The target is a LysR family transcriptional regulator from Gammaproteobacteria, possibly a single domain of it: MNLTIRQFRAFLAVADLRSFTAASKYLCITQGAVSGLINEMESQMEVSLFDRTSRVVKLSPDGEKFLPAAMRVVEEFQRAENYARDLKEIKKSLVRVVGAPQPIDRKSV

The starting binder is a 126-residue nanobody: QVQLVESGGGLVQAGDSLRLSCAASGRTSSVNAMAWFRQAPGKEREFVAAIYLILGITYYADSVRGRFTISKDNAKNTVNLRMNSLKSEDTAIYYCAAAADSDDDDLPDPEAYDYWGQGTQVTVSS

Folding the sequences together gives this model.
Amino acid sequence: MNLTIRQFRAFLAVADLRSFTAASKYLCITQGAVSGLINEMESQMEVSLFDRTSRVVKLSPDGEKFLPAAMRVVEEFQRAENYARDLKEIKKSLVRVVGAPQPIDRKSV
Amino acid sequence: QVQLVESGGGLVQAGDSLRLSCAASGRTSSVNAMAWFRQAPGKEREFVAAIYLILGITYYADSVRGRFTISKDNAKNTVNLRMNSLKSEDTAIYYCAAAADSDDDDLPDPEAYDYWGQGTQVTVSS
């Protein structure tokens, strides 16, 4: 199984907006690309994440069960990126000498 | 299956601020959006603000844009409405609403919402 962060983000956008078209506008990709990301995710998981039988797209029972885990993945991925960005800025600050900014981390409140 | 409880209403003066809260309980995983509506005496219920609960995308009625702010706290399953620069025209019963199963995806439409709170009174005196 090889799920990607793009698939998780597409899942959350469709879950919230209940529309592949609305999700595609939010993600700034085509509706077909959103559909492809969801279809691949469902194929790898061997479950349906959405119920498409009504006018609006809704989470399936499996989709509802999966939602909390998907939210945690995206949240933790964002935290890791923020941490990586902070490491980069600390490294830049240690290299720069003249006009060095305040220490980046662990100052007292 | 979803219960909504509003709080924070009261009597205030024009120009004041007020914060409403709506706590959701029950099968909240099915809820994708929450909203505030209001109803003044002798008027129809009108849309105030809505928020998508995962992405945090917000919508406002023109009459409140720039004065009211809707926000969510997913950890507490609450949605808040901060109301600034209140006017006498803002006097109404404010209702919290939650969208889950409706086929109507237009968030200003009351038909989009399956669950409603009991309402909280806001009175703005001049």
């Amino acid at each position: 199984m090889n799920l990607t962060i793009r698939q998780f983000r597409a899942f959350l956008a469709v879950a919230d907006l209940r529309s592949f078209t609305a999700a595609s506008k939010y993600l700034c990709i085509t509706q077909g690309a959103v559909s492809g990301l969801i279809n691949e995710m469902e194929s790898q998981m061997e479950v349906s994440l959405f119920d498409r039988t009504s006018r609006v797209v809704k989470l399936s029972p499996d989709g509802e069960k999966f939602l909390p885990a998907a939210m945690r993945v995206v949240e933790e991925f964002q935290r890791a990126e923020n941490y990586a960005r902070d490491l980069k800025e600390i490294k830049k600050s240690l290299v720069r000498v003249v006009g060095a900014p305040q220490p980046i981390d662990r100052k007292s409140v | 299956q979803v219960q909504l409880v509003e709080s924070g209403g009261g009597l205030v003066q024009a120009g004041d601020s007020l914060r409403l809260s709506c706590a959701a309980s029950g099968r909240t995983s099915s809820v994708n959006a929450m909203a505030w509506f209001r109803q003044a005496p002798g008027k129809e219920r009108e849309f105030v603000a809505a928020i998508y609960l995962i992405l945090g995308i917000t919508y406002y009625a023109d009459s409140v844009r720039g004065r009211f702010t809707i926000s969510k706290d997913n950890a507490k399953n609450t949605v808040n409405l901060r109301m600034n620069s209140l006017k006498s025209e803002d006097t109404a019963i404010y209702y919290c609403a939650a969208a889950a199963d409706s086929d109507d995806d237009d968030l200003p439409d009351p038909e989009a919402y399956d669950y409603w709170g009991q309402g909280t009174q806001v009175t703005v005196s001049s």

The site combines a helical surface, made of target L12, A13, A15, D16, L17, Y26, E64, L67 and M71, with basic loops carrying R18, S54, R55, V56 and K58. Numbering is sequential along each chain and follows no antibody scheme. All structures and binding changes here are computational predictions, not observations.

At the start, the binder's CDR2 lays Y52, I54, L55 and I57 against the helices, while CDR3 residues 100 to 103 make backbone hydrogen bonds to target R18, R55 and K58. In CDR1, R27 forms a salt bridge with target E64, and N32 rests against target D16 and R18. Each design is made from the best one so far, the working design, and compared with it.

D104E is predicted to weaken binding. The CDR3 aspartate only grazes target R18 and R55, and the longer glutamate finds no lasting partner. Neighbouring binder D103 also loses its packing and backbone hydrogen bond to target R55. Since the charge is unchanged, the extra length may be disturbing the loop. The starting sequence remains the working design.

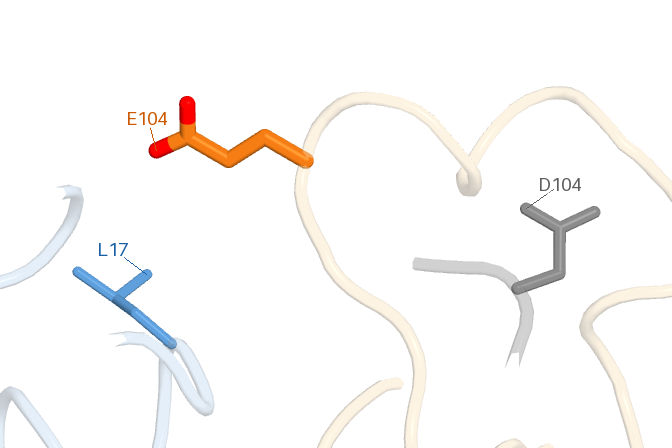
D104E near target L17, with the old binder laid onto the new pose, the old side chain in gray, the new one in orange and target residues in blue. The close-ups each come from a single predicted structure, whose polar contacts are dashed; the discussion ignores those that don't recur across predictions.

L55M is classed as affinity-reducing in the prediction. The CDR2 leucine sits among target A13, D16, L17 and Y26. Methionine keeps most of this, including the backbone hydrogen bond to target D16, but trades L17 for L12. Binder D103 also leaves target R55 for V56. A branched leucine may fill this spot better than a flexible chain does, and it stays.

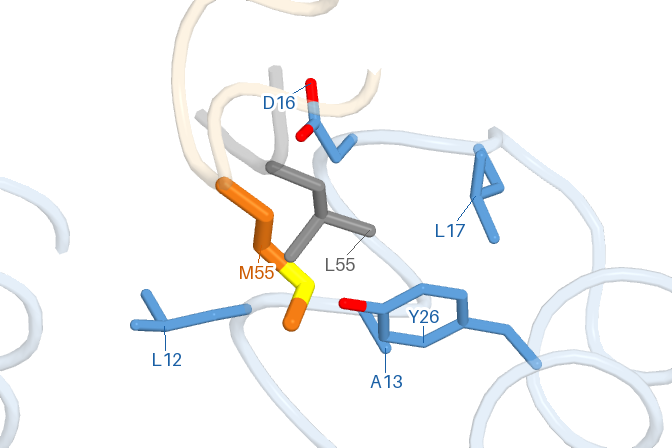
L55M with target L12, A13, D16, L17 and Y26.

The binder with S30H is expected to bind more avidly than the working design. Serine at this CDR1 position has no stable contact, whereas histidine just reaches target E64. In CDR3, D105 gains a salt bridge with target R55 as D103 stops packing against it. The histidine's own contact is so light that the benefit may be partly indirect. S30H is carried forward.

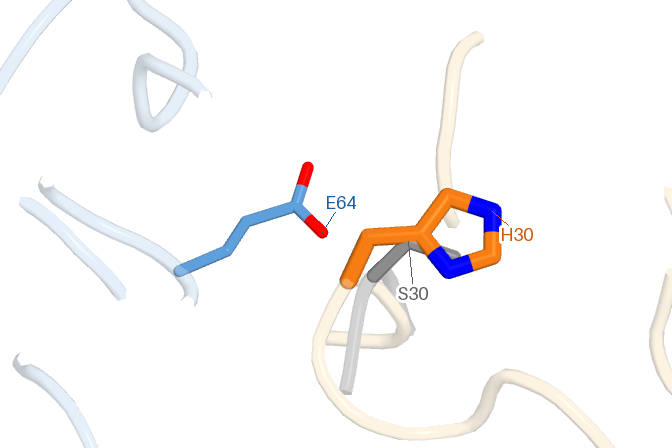
S30H with target E64.

If N32M is tested, it is predicted to come out far behind the working design. The CDR1 asparagine hydrogen-bonds to the backbone of target D16 and lies against D16 and R18. With methionine, the binder cannot be placed reliably. Its side chain cannot replace that hydrogen bond, which suggests that this charged corner needs a polar group. The swap is dropped.

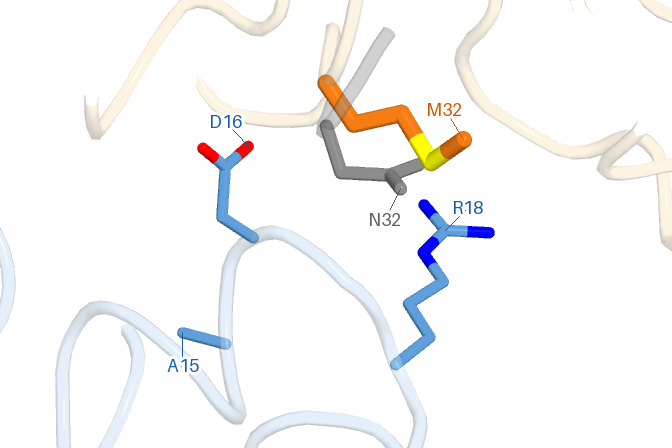
N32M with target A15, D16 and R18.

As far as predicted binding goes, N32Y is about neutral. Tyrosine gives up the contacts with target D16 but hydrogen-bonds to R18 and lies against it, a common pairing for an aromatic ring and an arginine. Meanwhile, binder D103 loses its backbone hydrogen bond to target R55, and D105 loses its salt bridge there. Gains and losses seem to cancel, and the working design keeps N32.

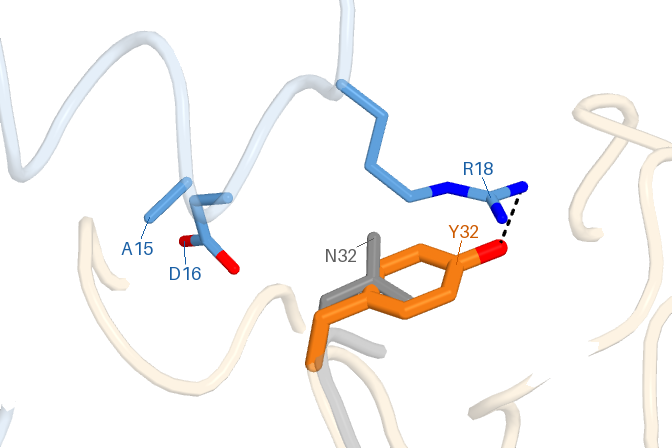
N32Y with target A15, D16 and R18.

I54T+D101V+D103N+D105L greatly weakens modelled binding. Beforehand, binder I54 covers target L12, D16, L67 and M71, while the three CDR3 aspartates engage target K58 and R55 through backbone hydrogen bonds and salt bridges. Afterwards, no dependable complex emerges. Shrinking a hydrophobic anchor and removing negative charge opposite basic loops could both hurt, but their effects cannot be separated here. None of the swaps is kept.

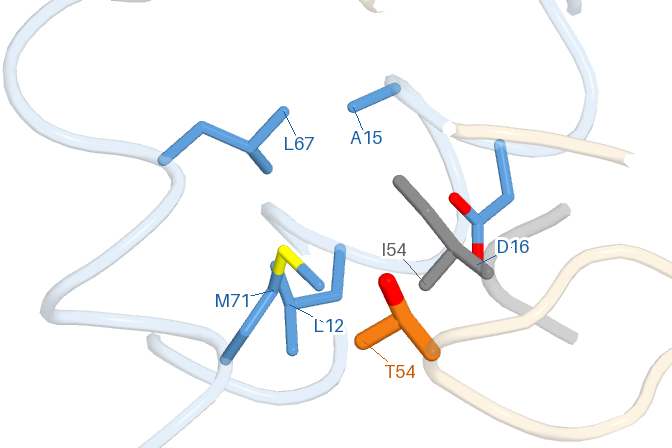
I54T with target L12, A15, D16, L67 and M71.

D104E, now in the presence of binder H30, falls in the predicted affinity-reducing class. Glutamate again loses the aspartate's faint contact with target R18 and R55. Binder I57 picks up target L17, but R27 and S29 lose their bonds to target E64, and D105 loses its salt bridge to target R55. These polar losses plausibly outweigh the added packing, and D104 stays.

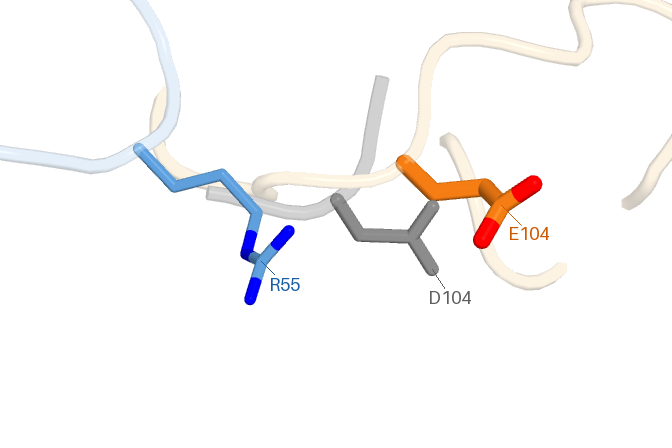
D104E with target R55.

The binder with L55N is expected to bind far less avidly than the working design. Leucine's fit against target A13, D16, L17 and Y26 gives way to a complex too uncertain to interpret. Asparagine is similar in size, so the likely problem is a polar amide on a largely nonpolar patch. Leucine is retained.

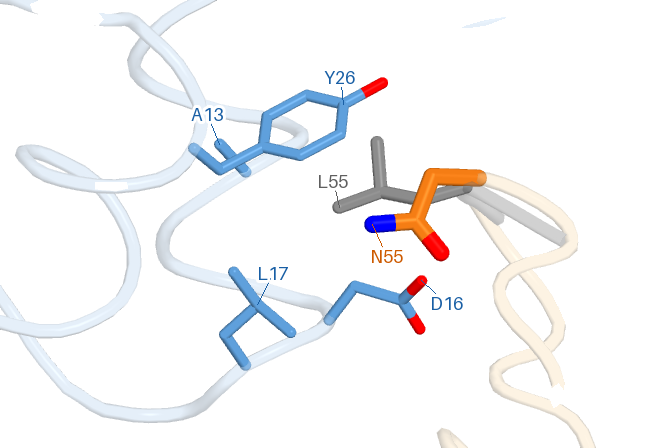
L55N, laid onto the earlier design's pose, with target A13, D16, L17 and Y26.

If N32Y+G56L+T58E+D104E is tested, it is predicted to come out ahead of the working design. Binder Y32 exchanges the asparagine's hydrogen bond to target D16 for one to R18, and E104 now makes a backbone hydrogen bond to the same arginine. In CDR2, L56 only brushes target D16, as glycine did, and position 58 stays off the interface. The bonds from binder S29 to target E64 and from binder D105 to target R55 are lost. Neither N32Y nor D104E helps alone, so the swaps may depend on one another, perhaps by converging on target R18. All four enter the working design.

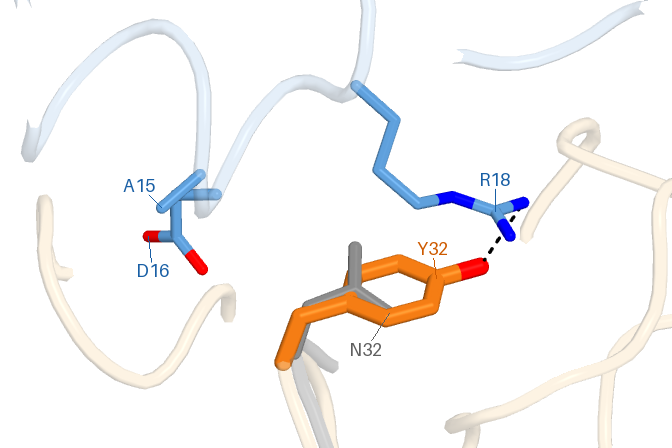
N32Y with target A15, D16 and R18.

For computed binding, Y32D is strongly detrimental. The ring that lies against target R18 and its hydrogen-bonding hydroxyl are removed, and the binder has no well-defined placement. An opposite charge is apparently not enough for this arginine: aspartate may be too short, or may be repelled by nearby target D16. Y32 stays.

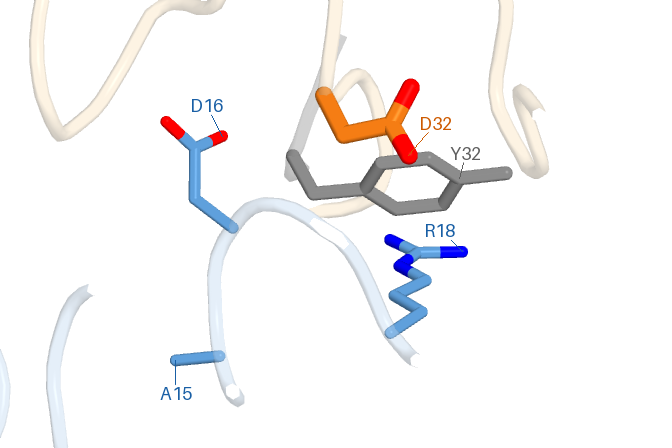
Y32D with target A15, D16 and R18.

D105G is predicted to weaken binding sharply. The aspartate rests on target V56, while glycine holds no contact. The losses spread to the salt bridge between binder R27 and target E64, and to the hydrogen bonds from binder Y32 to target R18 and from binder D101 to target K58. Glycine may loosen CDR3 enough to unsettle the wider interface. The swap is discarded.

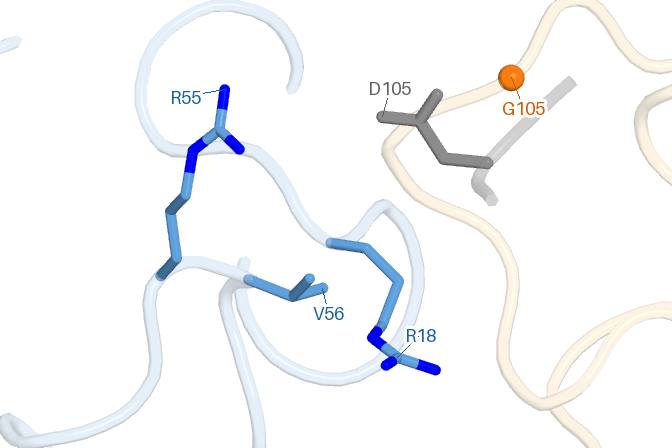
D105G with target R18, R55 and V56.

The predicted classification for L56A is affinity-reducing. The binder's leucine only skims target D16, alanine loses even that, and no other contact changes. The contacts do little to explain this result. The working design keeps L56.

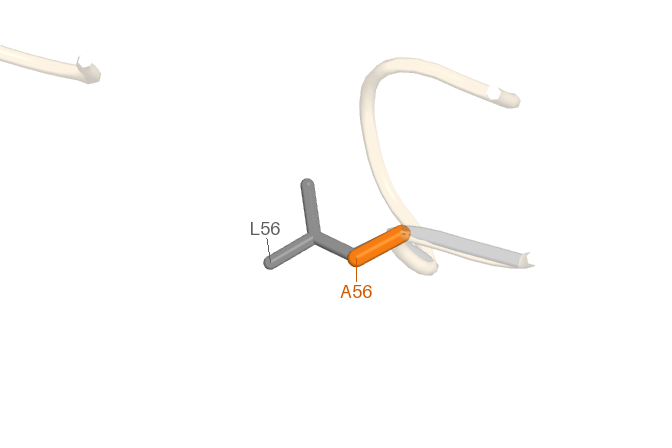
L56A, with no target residue close enough to be drawn.

The binder with L55F+D103N+E104L+D105R is expected to bind much less avidly than the working design. The swaps affect L55's seat on the helices, D103's salt bridge to target K58, E104's backbone hydrogen bond to target R18 and D105's contact with target V56. No trustworthy arrangement replaces them. Phenylalanine may be too bulky, and removing three acids while adding an arginine probably suits the basic loops poorly, but no single swap can be blamed. All are dropped.

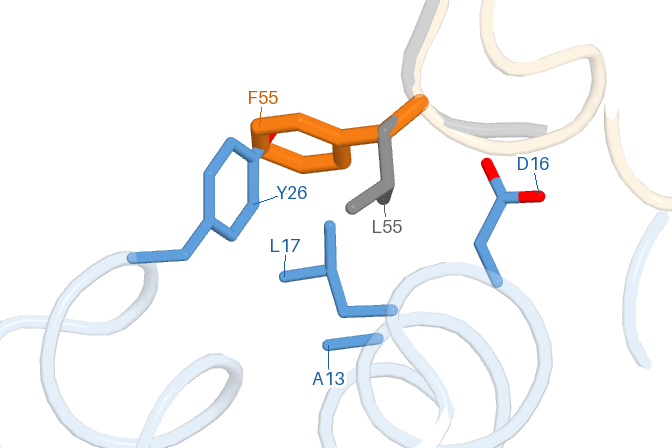
L55F, laid onto the earlier design's pose, with target A13, D16, L17 and Y26.

If I54K is tested, it is predicted to finish far behind the working design. Isoleucine covers the nonpolar cluster of target L12, L67 and M71 and makes a backbone hydrogen bond to target D16. With lysine, the binding geometry is unresolved. Burying a charge in that cluster probably costs more than any attraction to D16 could repay. I54 stays.

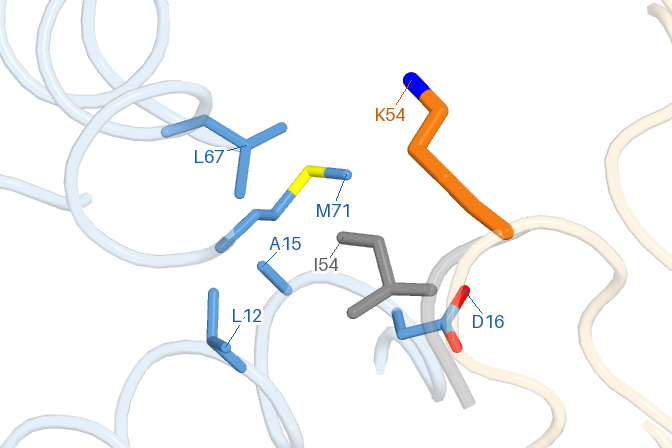
I54K with target L12, A15, D16, L67 and M71.

As far as modelled binding goes, D105N is beneficial. Aspartate here only leans on target V56. Asparagine keeps that contact, packs against target R18, and hydrogen-bonds both to R18 and to the backbone of target L17. Its amide can donate a hydrogen bond, which a carboxylate cannot, and this may explain the better fit at almost the same size. Binder D103 loses its backbone hydrogen bond to target R55, apparently an affordable cost. N105 is carried forward.

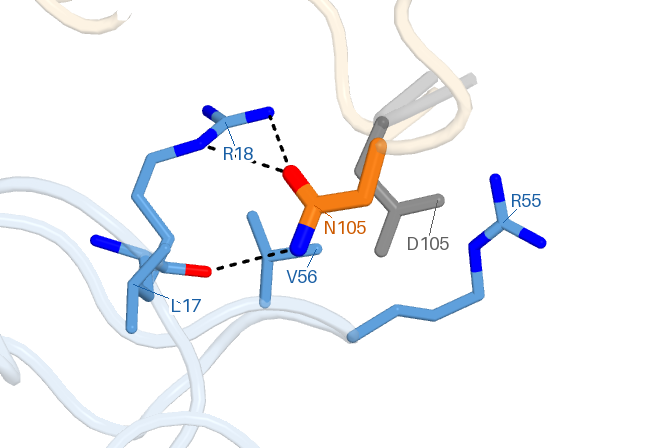
D105N with target L17, R18, R55 and V56.

H30S+Y32N+E104D+N105D greatly weakens predicted binding. These swaps restore the starting sequence except for binder L56 and E58. S30 no longer reaches target E64, N32 bonds to the backbone of target D16 instead of to R18, and D104 and D105 merely graze target R18 and R55. Binder D103 regains its backbone hydrogen bond to target R55. The loss of several bonds around target R18 is the likeliest cause, though each swap's share is unknown. The working design is unchanged.

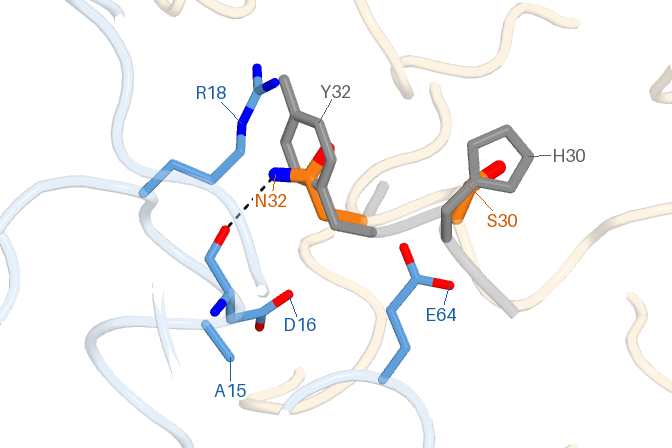
Y32N and H30S with target A15, D16, R18 and E64.

E104D alone is classed as strongly affinity-reducing in the prediction. The shorter residue loses its backbone hydrogen bond to target R18. Binder Y32 and S102 lose their hydrogen bonds to that arginine too, and N105 loses its bond to the backbone of target L17. New contacts from binder A100 to target R18 and from binder D103 to target V56 do not compensate. Glutamate is unfavorable as a single swap in earlier backgrounds, so its value here probably lies in supporting a loop arrangement that depends on the other swaps. E104 stays.

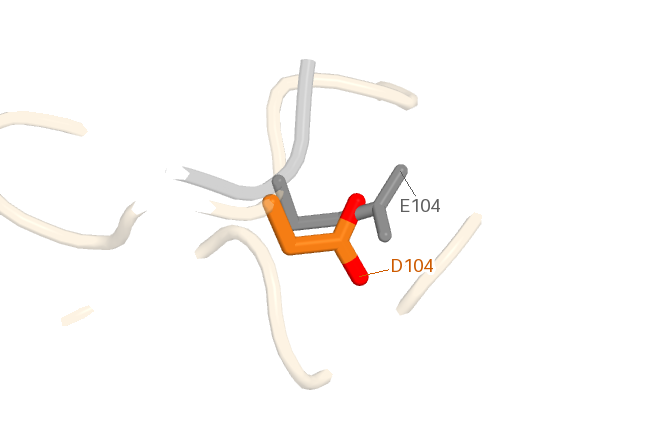
E104D, with no target residue close enough to be drawn.

The best design overall carries S30H+N32Y+G56L+T58E+D104E+D105N. It is predicted to bind far better than the start, and its interface is modelled with confidence.

Its sequence is: QVQLVESGGGLVQAGDSLRLSCAASGRTSHVYAMAWFRQAPGKEREFVAAIYLILLIEYYADSVRGRFTISKDNAKNTVNLRMNSLKSEDTAIYYCAAAADSDENDLPDPEAYDYWGQGTQVTVSS

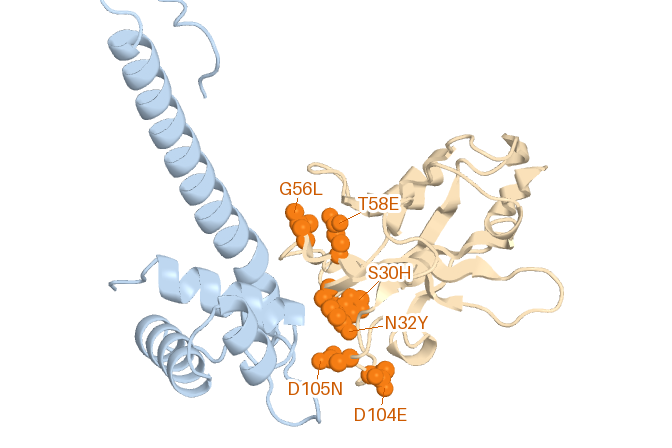
The whole final complex, with the target in pale blue, the binder in pale orange and the side chains that differ from the start as orange spheres.

On this target's helices, the predictions favor branched hydrophobic side chains from CDR2: I54 against target L12, L67 and M71, and L55 against target A13, L17 and Y26. Both make backbone hydrogen bonds to target D16, and binder Y52 and I57 flank them. Lysine at 54 and asparagine at 55 are strongly disfavored, and even methionine at 55 falls short. Leucine is preferred to alanine at binder position 56, for unclear reasons.

On the loops, the predictions favor surrounding target R18 with hydrogen bonds, from binder Y32 and N105 and through backbone bonds at S102 and E104, while binder D101 and D103 hold target K58. Fit seems to matter more than charge alone, since neutral asparagine beats aspartate at 105 and the better acid at 104 depends on its surroundings. The predictions therefore favor keeping Y32, E104 and N105 together, and avoiding methionine or aspartate at 32, glycine at 105, and combinations that alter a CDR2 anchor while stripping several acids from CDR3.